The target was the UPF0147 protein DRN81_01640 from Thermoproteota, and its site was a largely helical surface with an adjoining loop.

Target sequence: METEEKFKEELDRARQILIKIIRDTSVPRNIRRAATDALAALNEEKRTPGVRASTAISYLNEIINDINMPFSTRSQILMCIGVLEQVKD

Starting antibody Fv: VH: QVQLVQSGAEVKKPGSSVKVSCKASGGNFSNHRINWVRQAPGQGLEWMGGIYPRFGVTNYAQKFQGRVTITADKSTSTAYMELSSLRSEDTAVYYCARGMPFLPSFNTAMGVWGQGTTVTVSS VL: QSVLTQPPSASGTPGQRVTISCSGSSSDVDLVGFNWYQQLPGTAPKLLIYDDDERPSGVPDRFSGSKSGTSASLAISGLQSEDEADYYCAALEVTRPHWVFGGGIKLTVL

The two are predicted to dock like this:
């Protein structure tokens, strides 16, 4: 989609952050699963980039205050949310 | 107790479409991903795709991209899988499945399975 | 190349311990846990093990799971004739993400 090309950098950066969290076995499984659900939302073809970004943010917001969240992982999630908030269409 | 009840067996001609329903009973339909898995006669399990009804997010196996559409109706607690351009190799038992009741909203193991829907594609 | 590889068959005798294997082709399949499904003839699959080694309620403790690297194992102790079934490993291929199943293994109880 033409809109995807406009936000390609932001979406790719968000995907990279999510994949890094998913691959980090020191991160609790429920948090890694939320990251996989967010990644699936970003990859859905039938929605606009803005809807995909807001859906991914919703998954991440559900786990951002998890007491078992490593401090570095919270920072990564907040960075991912910040990048995705720039995707508006 | 969560149950998934699927629509009945179908006999289809090549080139047509089939739409299988999966009605959930017992709580919280919106917060569990519904997956579709098929099994051709004498073959293994093959994941086709799934939907998270709360957000409407779908994902599809590459093999079925473009031929499968998965939807959910939260008001009836029913998921649907539609497979188009049917071929004889699409003859299979089609299952819907979701996570266990105490594993919440995230994509987890498939603890609850429907009974299966046999789809036969023959001319 | 299959993402998850299982031998086609295994066998054991009643009362023995049998181990069923599953090999992942990359590290992307071991990150959120291996699951195991039992399928008795003519029935839907049943979840036996999730998150590598957890048993759902109602699954006997003679079923156990383990993981080493990208490989998973299902052990069945005190083998019984009703354990004769097909067994599938499964994992999430995390970068897609997509569920993948192994090809299945037919367990025969002799």
């Amino acid at each position: 989609m033409e809109t995807e090309e406009k936000f390609k950098e932001e979406l790719d950066r968000a995907r990279q952050i999510l994949i890094k969290i998913i691959r980090d076995t020191s991160v609790p499984r429920n948090i890694r699963r939320a990251a996989t659900d967010a990644l699936a939302a970003l990859n859905e073809e039938k929605r606009t980039p803005g809807v995909r970004a807001s859906t991914a943010i919703s998954y991440l917001n559900e786990i951002i205050n998890d007491i078992n969240m490593p401090f570095s992982t919270r920072s990564q999630i907040l960075m991912c949310i910040g990048v995705l908030e720039q995707v508006k269409d | 107790q969560v149950q998934l009840v699927q629509s009945g067996a179908e006999v289809k001609k090549p080139g047509s479409s089939v739409k299988v329903s999966c009605k959930a009973s017992g709580g919280n339909f919106s917060n569990h991903r519904i997956n579709w898995v098929r099994q051709a006669p004498g073959q293994g399990l093959e994941w086709m795709g799934g939907i998270y009804p709360r957000f409407g997010v779908t994902n599809y196996a590459q093999k079925f991209q473009g031929r499968v559409t998965i939807t959910a109706d939260k008001s009836t607690s029913t998921a649907y899988m539609e497979l188009s351009s049917l071929r004889s190799e699409d003859t299979a038992v089609y299952y819907c499945a979701r996570g266990m009741p105490f594993l919440p909203s995230f994509n987890t193991a498939m603890g609850v399975w429907g009974q299966g829907t046999t789809v036969t594609v023959s001319s | 190349q299959s993402v998850l590889t299982q031998p086609p068959s295994a066998s054991g005798t009643p009362g023995q311990r049998v181990t069923i294997s599953c090999s992942g082709s990359s590290s992307d399949v071991d990150l959120v846990g291996f699951n195991w499904y039992q399928q008795l003839p003519g029935t839907a699959p049943k979840l036996l093990i999730y998150d590598d080694d957890e048993r759902p309620s109602g699954v006997p403790d003679r079923f156990s799971g383990s993981k080493s690297g990208t490989s998973a194992s299902l052990a069945i102790s005190g083998l019984q004739s009703e354990d004769e079934a097909d067994y599938y490993c499964a994992a999430l291929e995390v970068t897609r993400p997509h569920w993948v199943f192994g090809g299945g293994i037919k367990l025969t109880v002799l």

All structures and binding outcomes were computational predictions, with no experimental support. Binder residues carry H: or L: for the heavy or light chain and are numbered sequentially along each; target residues have no prefix. The site included basic (R23, R29, R32, R33), acidic (D37, E44, E62) and nonpolar residues (I19, I22, L39, A40). Each variant was built on and compared with the template, the best design so far, and its changes were retained only where stated.

## Variant 1

The predicted grip of H:R54->Y + L:V32->E on the target was far looser than before. H:R54 had formed a salt bridge with E62, while L:V32 had packed against R33 and made a backbone hydrogen bond to it. The variant could not be placed reliably, and neither change could be blamed alone.

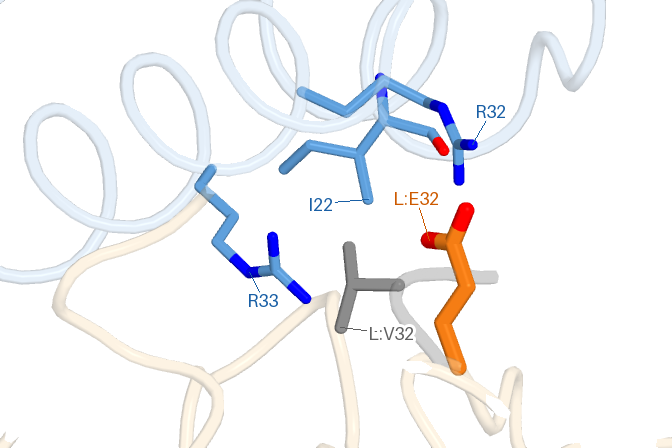
L:V32->E overlaid on the template pose near I22, R32 and R33, with the old side chain gray, the new orange and target residues blue. The close-ups each come from a single predicted structure, whose polar contacts are dashed; the text follows the consensus of the predictions, so the two can differ.

## Variant 2

The computed effect of L:P97->V on binding was a reduction. This CDR-L3 proline had rested on T36, L39 and A40. With valine the pose was uncertain, so contacts offered no explanation.

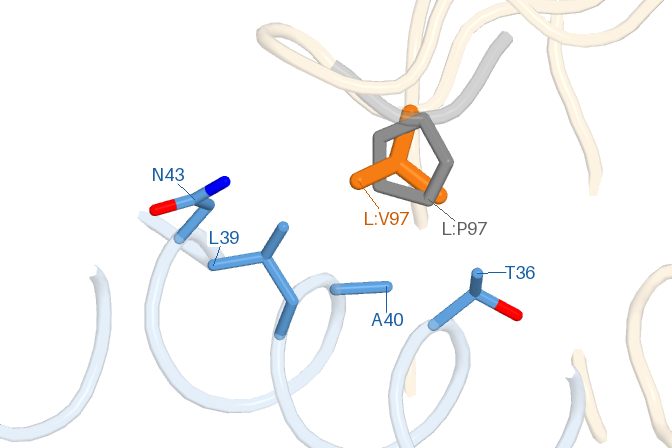
L:P97->V beside T36, L39, A40 and N43.

## Variant 3

L:T95->I was predicted to be roughly affinity-preserving. Isoleucine packed against I19 and R23, which threonine had only grazed. Losses elsewhere, including the L:D51 salt bridge to R29, may have offset that gain.

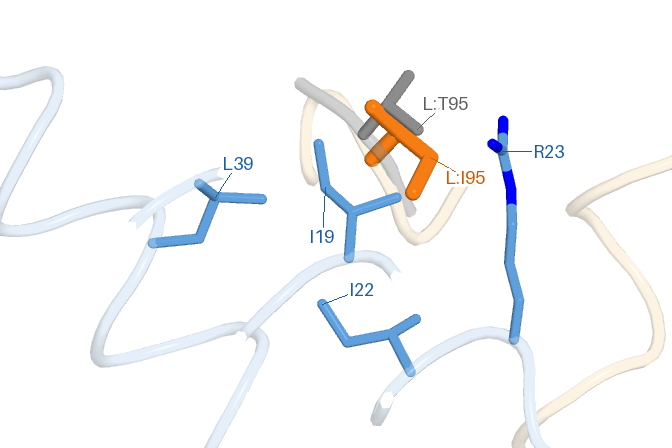
L:T95->I near I19, I22, R23 and L39.

## Variant 4

In the modelled complex, H:S105->R + L:L31->W bound far less favorably than the template. H:S105 had scarcely reached E62, whereas L:L31 had packed against I22 and R23 and made a backbone hydrogen bond to R32. The bulkier replacements may have fitted poorly, but no dependable pose emerged.

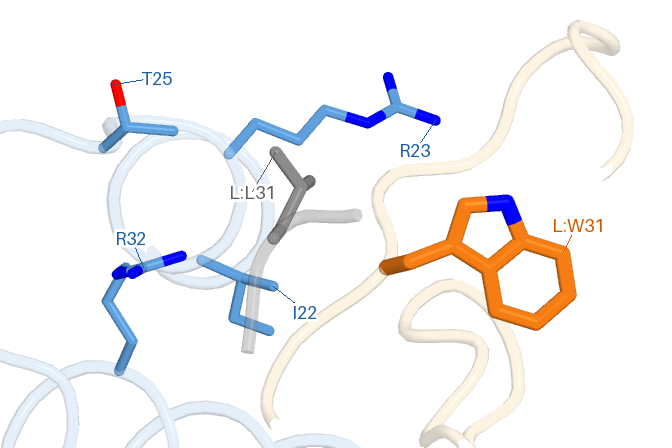
L:L31->W with I22, R23, T25 and R32.

## Variant 5

The model suggested that H:R33->P + H:T108->D left affinity far higher than before. H:P33 gave up a salt bridge to D37, while H:D108 in CDR-H3 kept threonine's packing against target R33 and added a salt bridge to it. Removing a positive charge and adding a negative one plausibly suited this arginine, although the two effects were not separated.

The pose shifted: H:N31 gained a backbone hydrogen bond to R33, H:Y52 moved from Y59 to D37 and A40, and L:D28 lost its salt bridge to R23. This variant became the template.

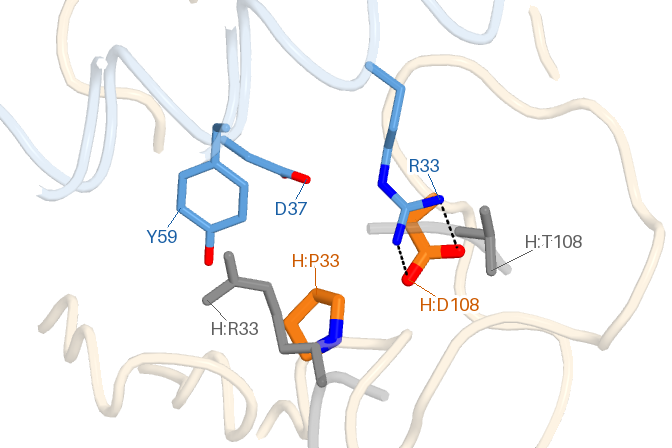
H:R33->P + H:T108->D with target R33, D37 and Y59.

## Variant 6

The modelled grip of H:S105->K was much looser than the template's. Serine had only brushed R33; lysine formed a salt bridge with E62 in a shifted pose. The H:N31 hydrogen bond and the packing of H:Y52 and H:V57 against A40 disappeared, perhaps outweighing the new contacts.

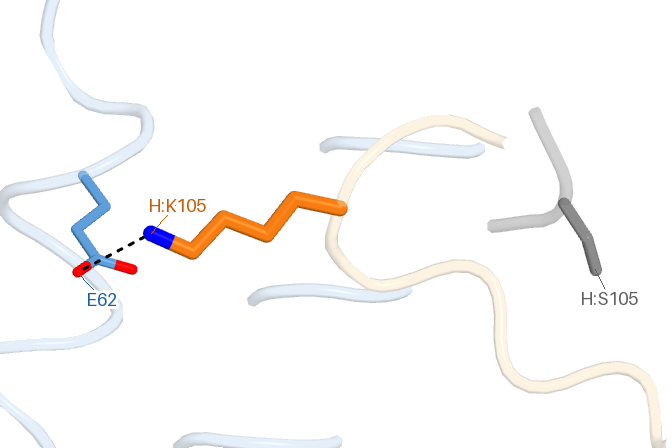
H:S105->K near E62, with the template overlaid on the new pose.

## Variant 7

The predicted effect of L:D30->E + L:D51->I on binding was a large reduction. The aspartates had formed salt bridges with R23 and R29, respectively. L:E30 made no lasting contact despite keeping the charge, and L:I51 could only pack against R29. Losing both ion pairs was a likely cause.

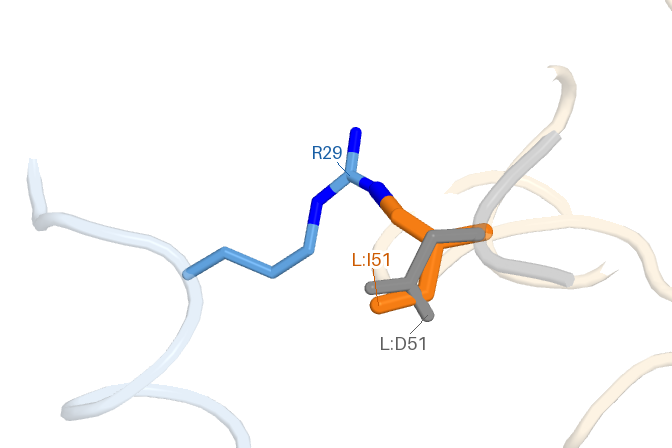
L:D51->I beside R29, with the template overlaid on the new pose.

## Variant 8

L:P97->V was predicted to be affinity-enhancing on this template. Valine kept the nonpolar contacts with L39 and A40 but lost T36, and L:R96 lost its backbone hydrogen bond to N43. These contacts did not explain the gain, though the contrast with variant 2 suggested a dependence on the heavy-chain changes. This variant became the template.

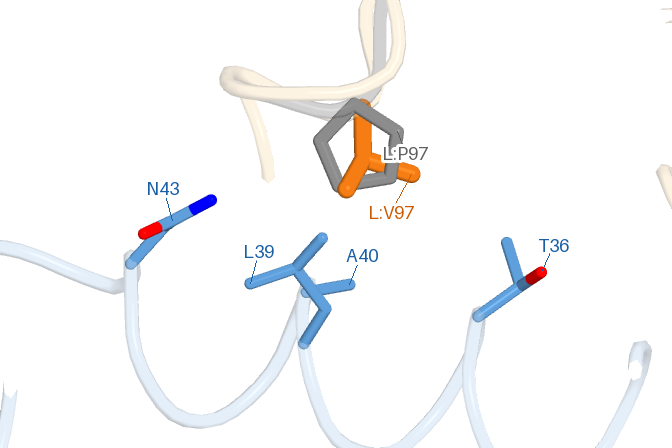
L:P97->V with T36, L39, A40 and N43.

## Variant 9

In simulation, L:D30->E + L:L92->F bound far less favorably than the template. Phenylalanine packed against T36, which leucine had hardly reached, but glutamate again forfeited the packing and salt bridge with R23. Its extra methylene may have misplaced the carboxylate, although that change was not isolated.

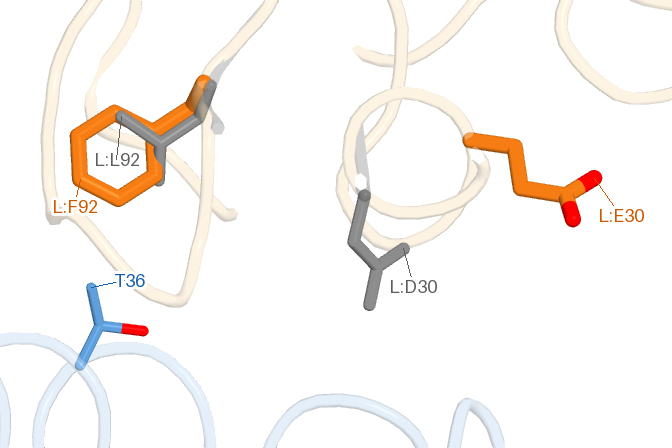
L:D30->E + L:L92->F with T36, the template overlaid on the new pose.

## Variant 10

The model put the affinity of L:D30->G + L:T95->I far below the template's. L:I95 kept the backbone hydrogen bond to N43 and added packing against I19, while glycine lost hold of R23. L:D28 paired with R23 instead, apparently without making up for the losses, which included H:Y52 leaving D37 and A40.

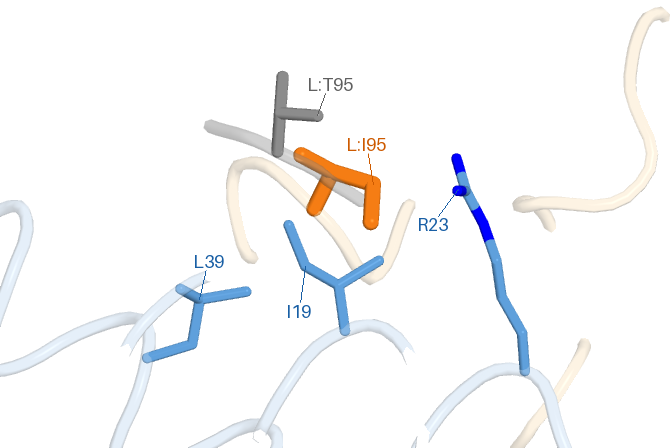
L:T95->I beside I19, R23 and L39.

## Variant 11

The computed grip of H:D108->E + L:D30->G was far looser than before. H:E108 preserved both the packing and the salt bridge with R33, whereas L:G30 no longer engaged R23. This pointed toward the light-chain change without clearing the longer acid.

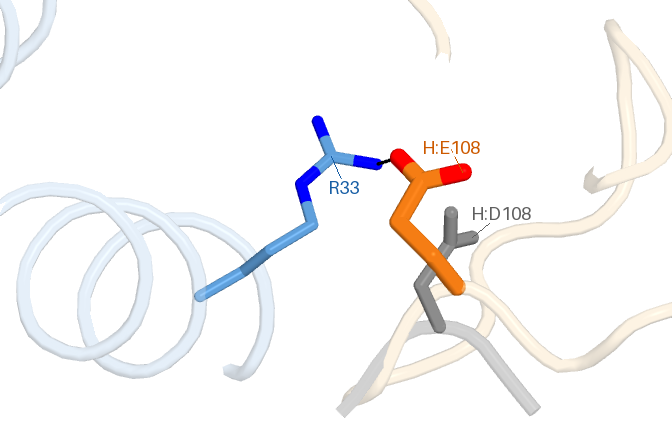
H:D108->E next to target R33.

## Variant 12

The predicted effect of H:F55->Y on binding was about neutral. Either ring in CDR-H2 lay against T55, S58 and Y59, with the backbone hydrogen-bonded to R47. The tyrosine added a hydrogen bond to E62, which may only have repaid the cost of displacing water.

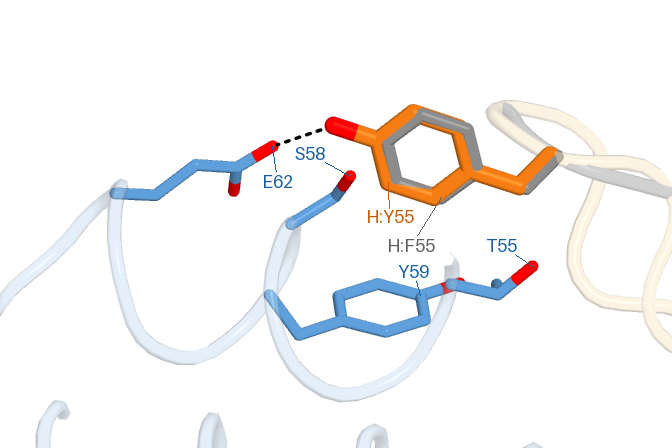
H:F55->Y among target T55, S58, Y59 and E62.

## Variant 13

H:D108->Q + L:T95->I was predicted to be strongly affinity-lowering. Neutral glutamine lost the packing and salt bridge with R33, and the pose shifted, bringing H:S105 and H:F106 into hydrogen bonds with D37. L:I95 again added I19 packing. Since it had been tolerated alone on the starting design, the missing charge seemed the likelier cause.

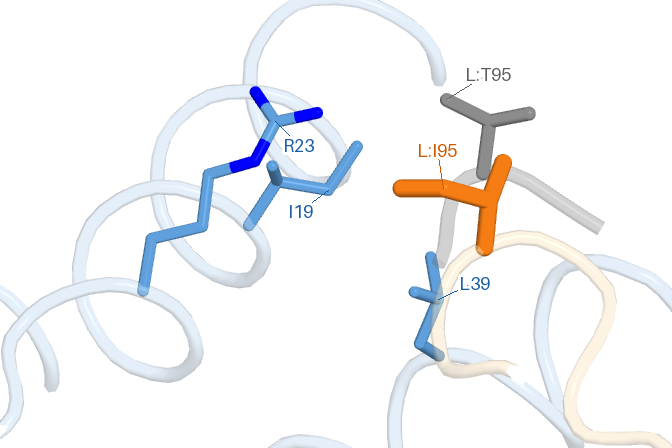
L:T95->I with I19, R23 and L39.

## Variant 14

In the modelled complex, H:D108->F + L:D51->Y bound much less favorably than the template. H:F108 left R33 for T36, while L:Y51 packed against R29 and R32 and hydrogen-bonded to the latter. These aromatic contacts apparently could not replace the aspartates' salt bridges to R33 and R29.

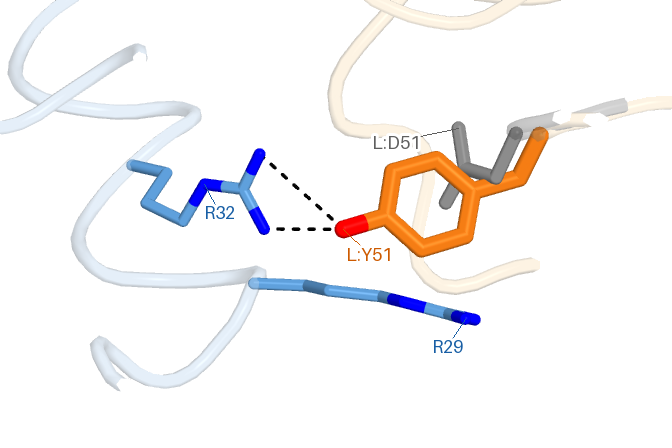
L:D51->Y beside R29 and R32.

## Variant 15

The model suggested that L:L31->Q left affinity about where it was. Leucine had only skimmed R23 in this template, and glutamine found no stable partner, so there was probably little to lose.

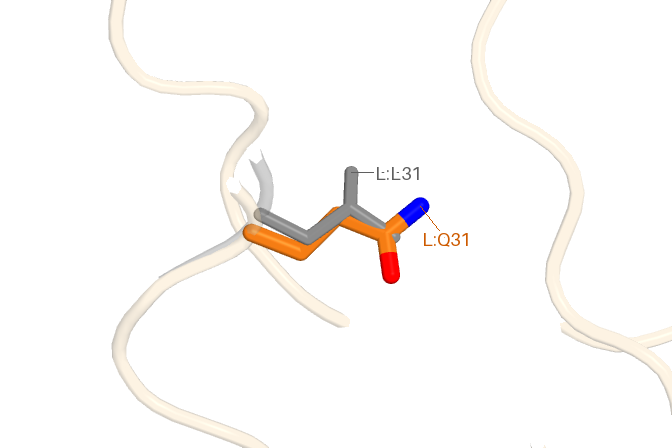
L:L31->Q, with no target residue close enough to draw.

## Variant 16

The predicted grip of H:F106->I + L:V97->A was far looser than before. H:F106 had spanned I22, R29 and R32, but isoleucine reached only R32; L:A97 kept A40 and lost L39. The smaller side chains probably left the interface underfilled, though their separate costs were unknown.

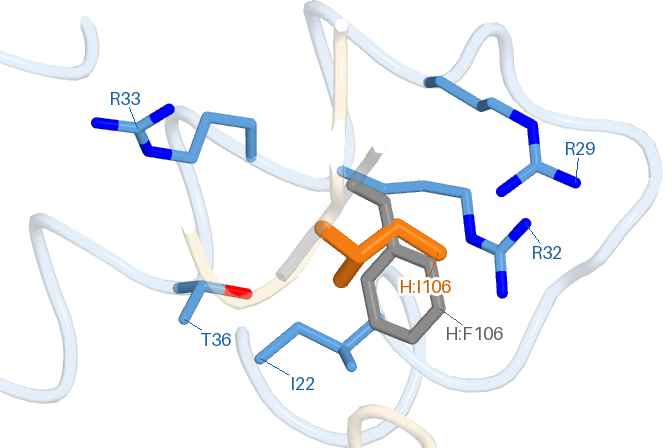
H:F106->I near I22, R29, R32, R33 and T36.

## Variant 17

The computed effect of H:G56->K on binding was essentially neutral. Both residues hydrogen-bonded to R47 through the backbone, and lysine added no contact, which likely explained the tolerance.

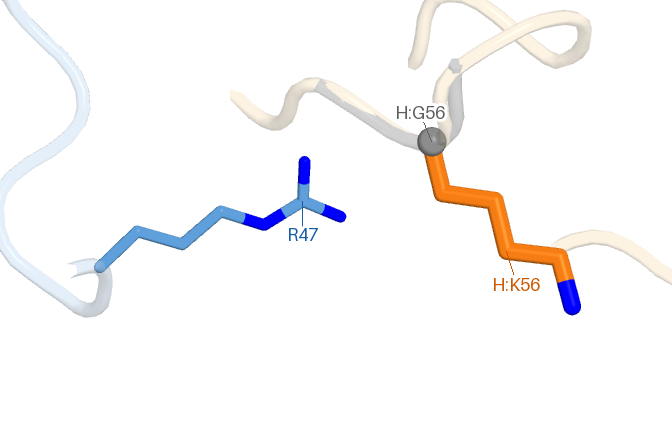
H:G56->K beside R47.

## Final design and target preferences

Variant 8, carrying H:R33->P + H:T108->D + L:P97->V, was the best overall. It had a confidently modelled interface and was predicted to bind far better than the start.

Final sequence: VH: QVQLVQSGAEVKKPGSSVKVSCKASGGNFSNHPINWVRQAPGQGLEWMGGIYPRFGVTNYAQKFQGRVTITADKSTSTAYMELSSLRSEDTAVYYCARGMPFLPSFNDAMGVWGQGTTVTVSS VL: QSVLTQPPSASGTPGQRVTISCSGSSSDVDLVGFNWYQQLPGTAPKLLIYDDDERPSGVPDRFSGSKSGTSASLAISGLQSEDEADYYCAALEVTRVHWVFGGGIKLTVL

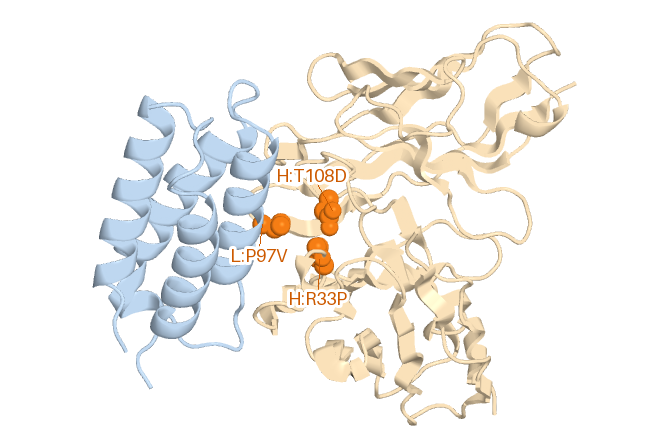
The final complex, with the target pale blue, the binder pale orange and side chains differing from the start as orange spheres.

The predictions favored acidic side chains facing the target's arginines: H:D108 at R33, introduced together with H:P33, L:D30 at R23, and L:D51 with L:E54 at R29. They also favored an aromatic ring at H:F55 against T55, S58 and Y59, a large hydrophobic group at H:F106, and, once the heavy chain had changed, L:V97 over L39 and A40. The H:R54 salt bridge to E62 and hydrogen bonds to N43, E44 and R47 supported this arrangement.

The predictions disfavored variants that removed those aspartate charges, lengthened L:D30 or shrank the hydrophobic contacts, although that evidence came from paired changes. Lysine in place of H:S105 was disfavored even alone. Extra contacts from H:Y55 or L:I95 brought no predicted benefit, so the favored binder kept its charge pairs and close packing intact.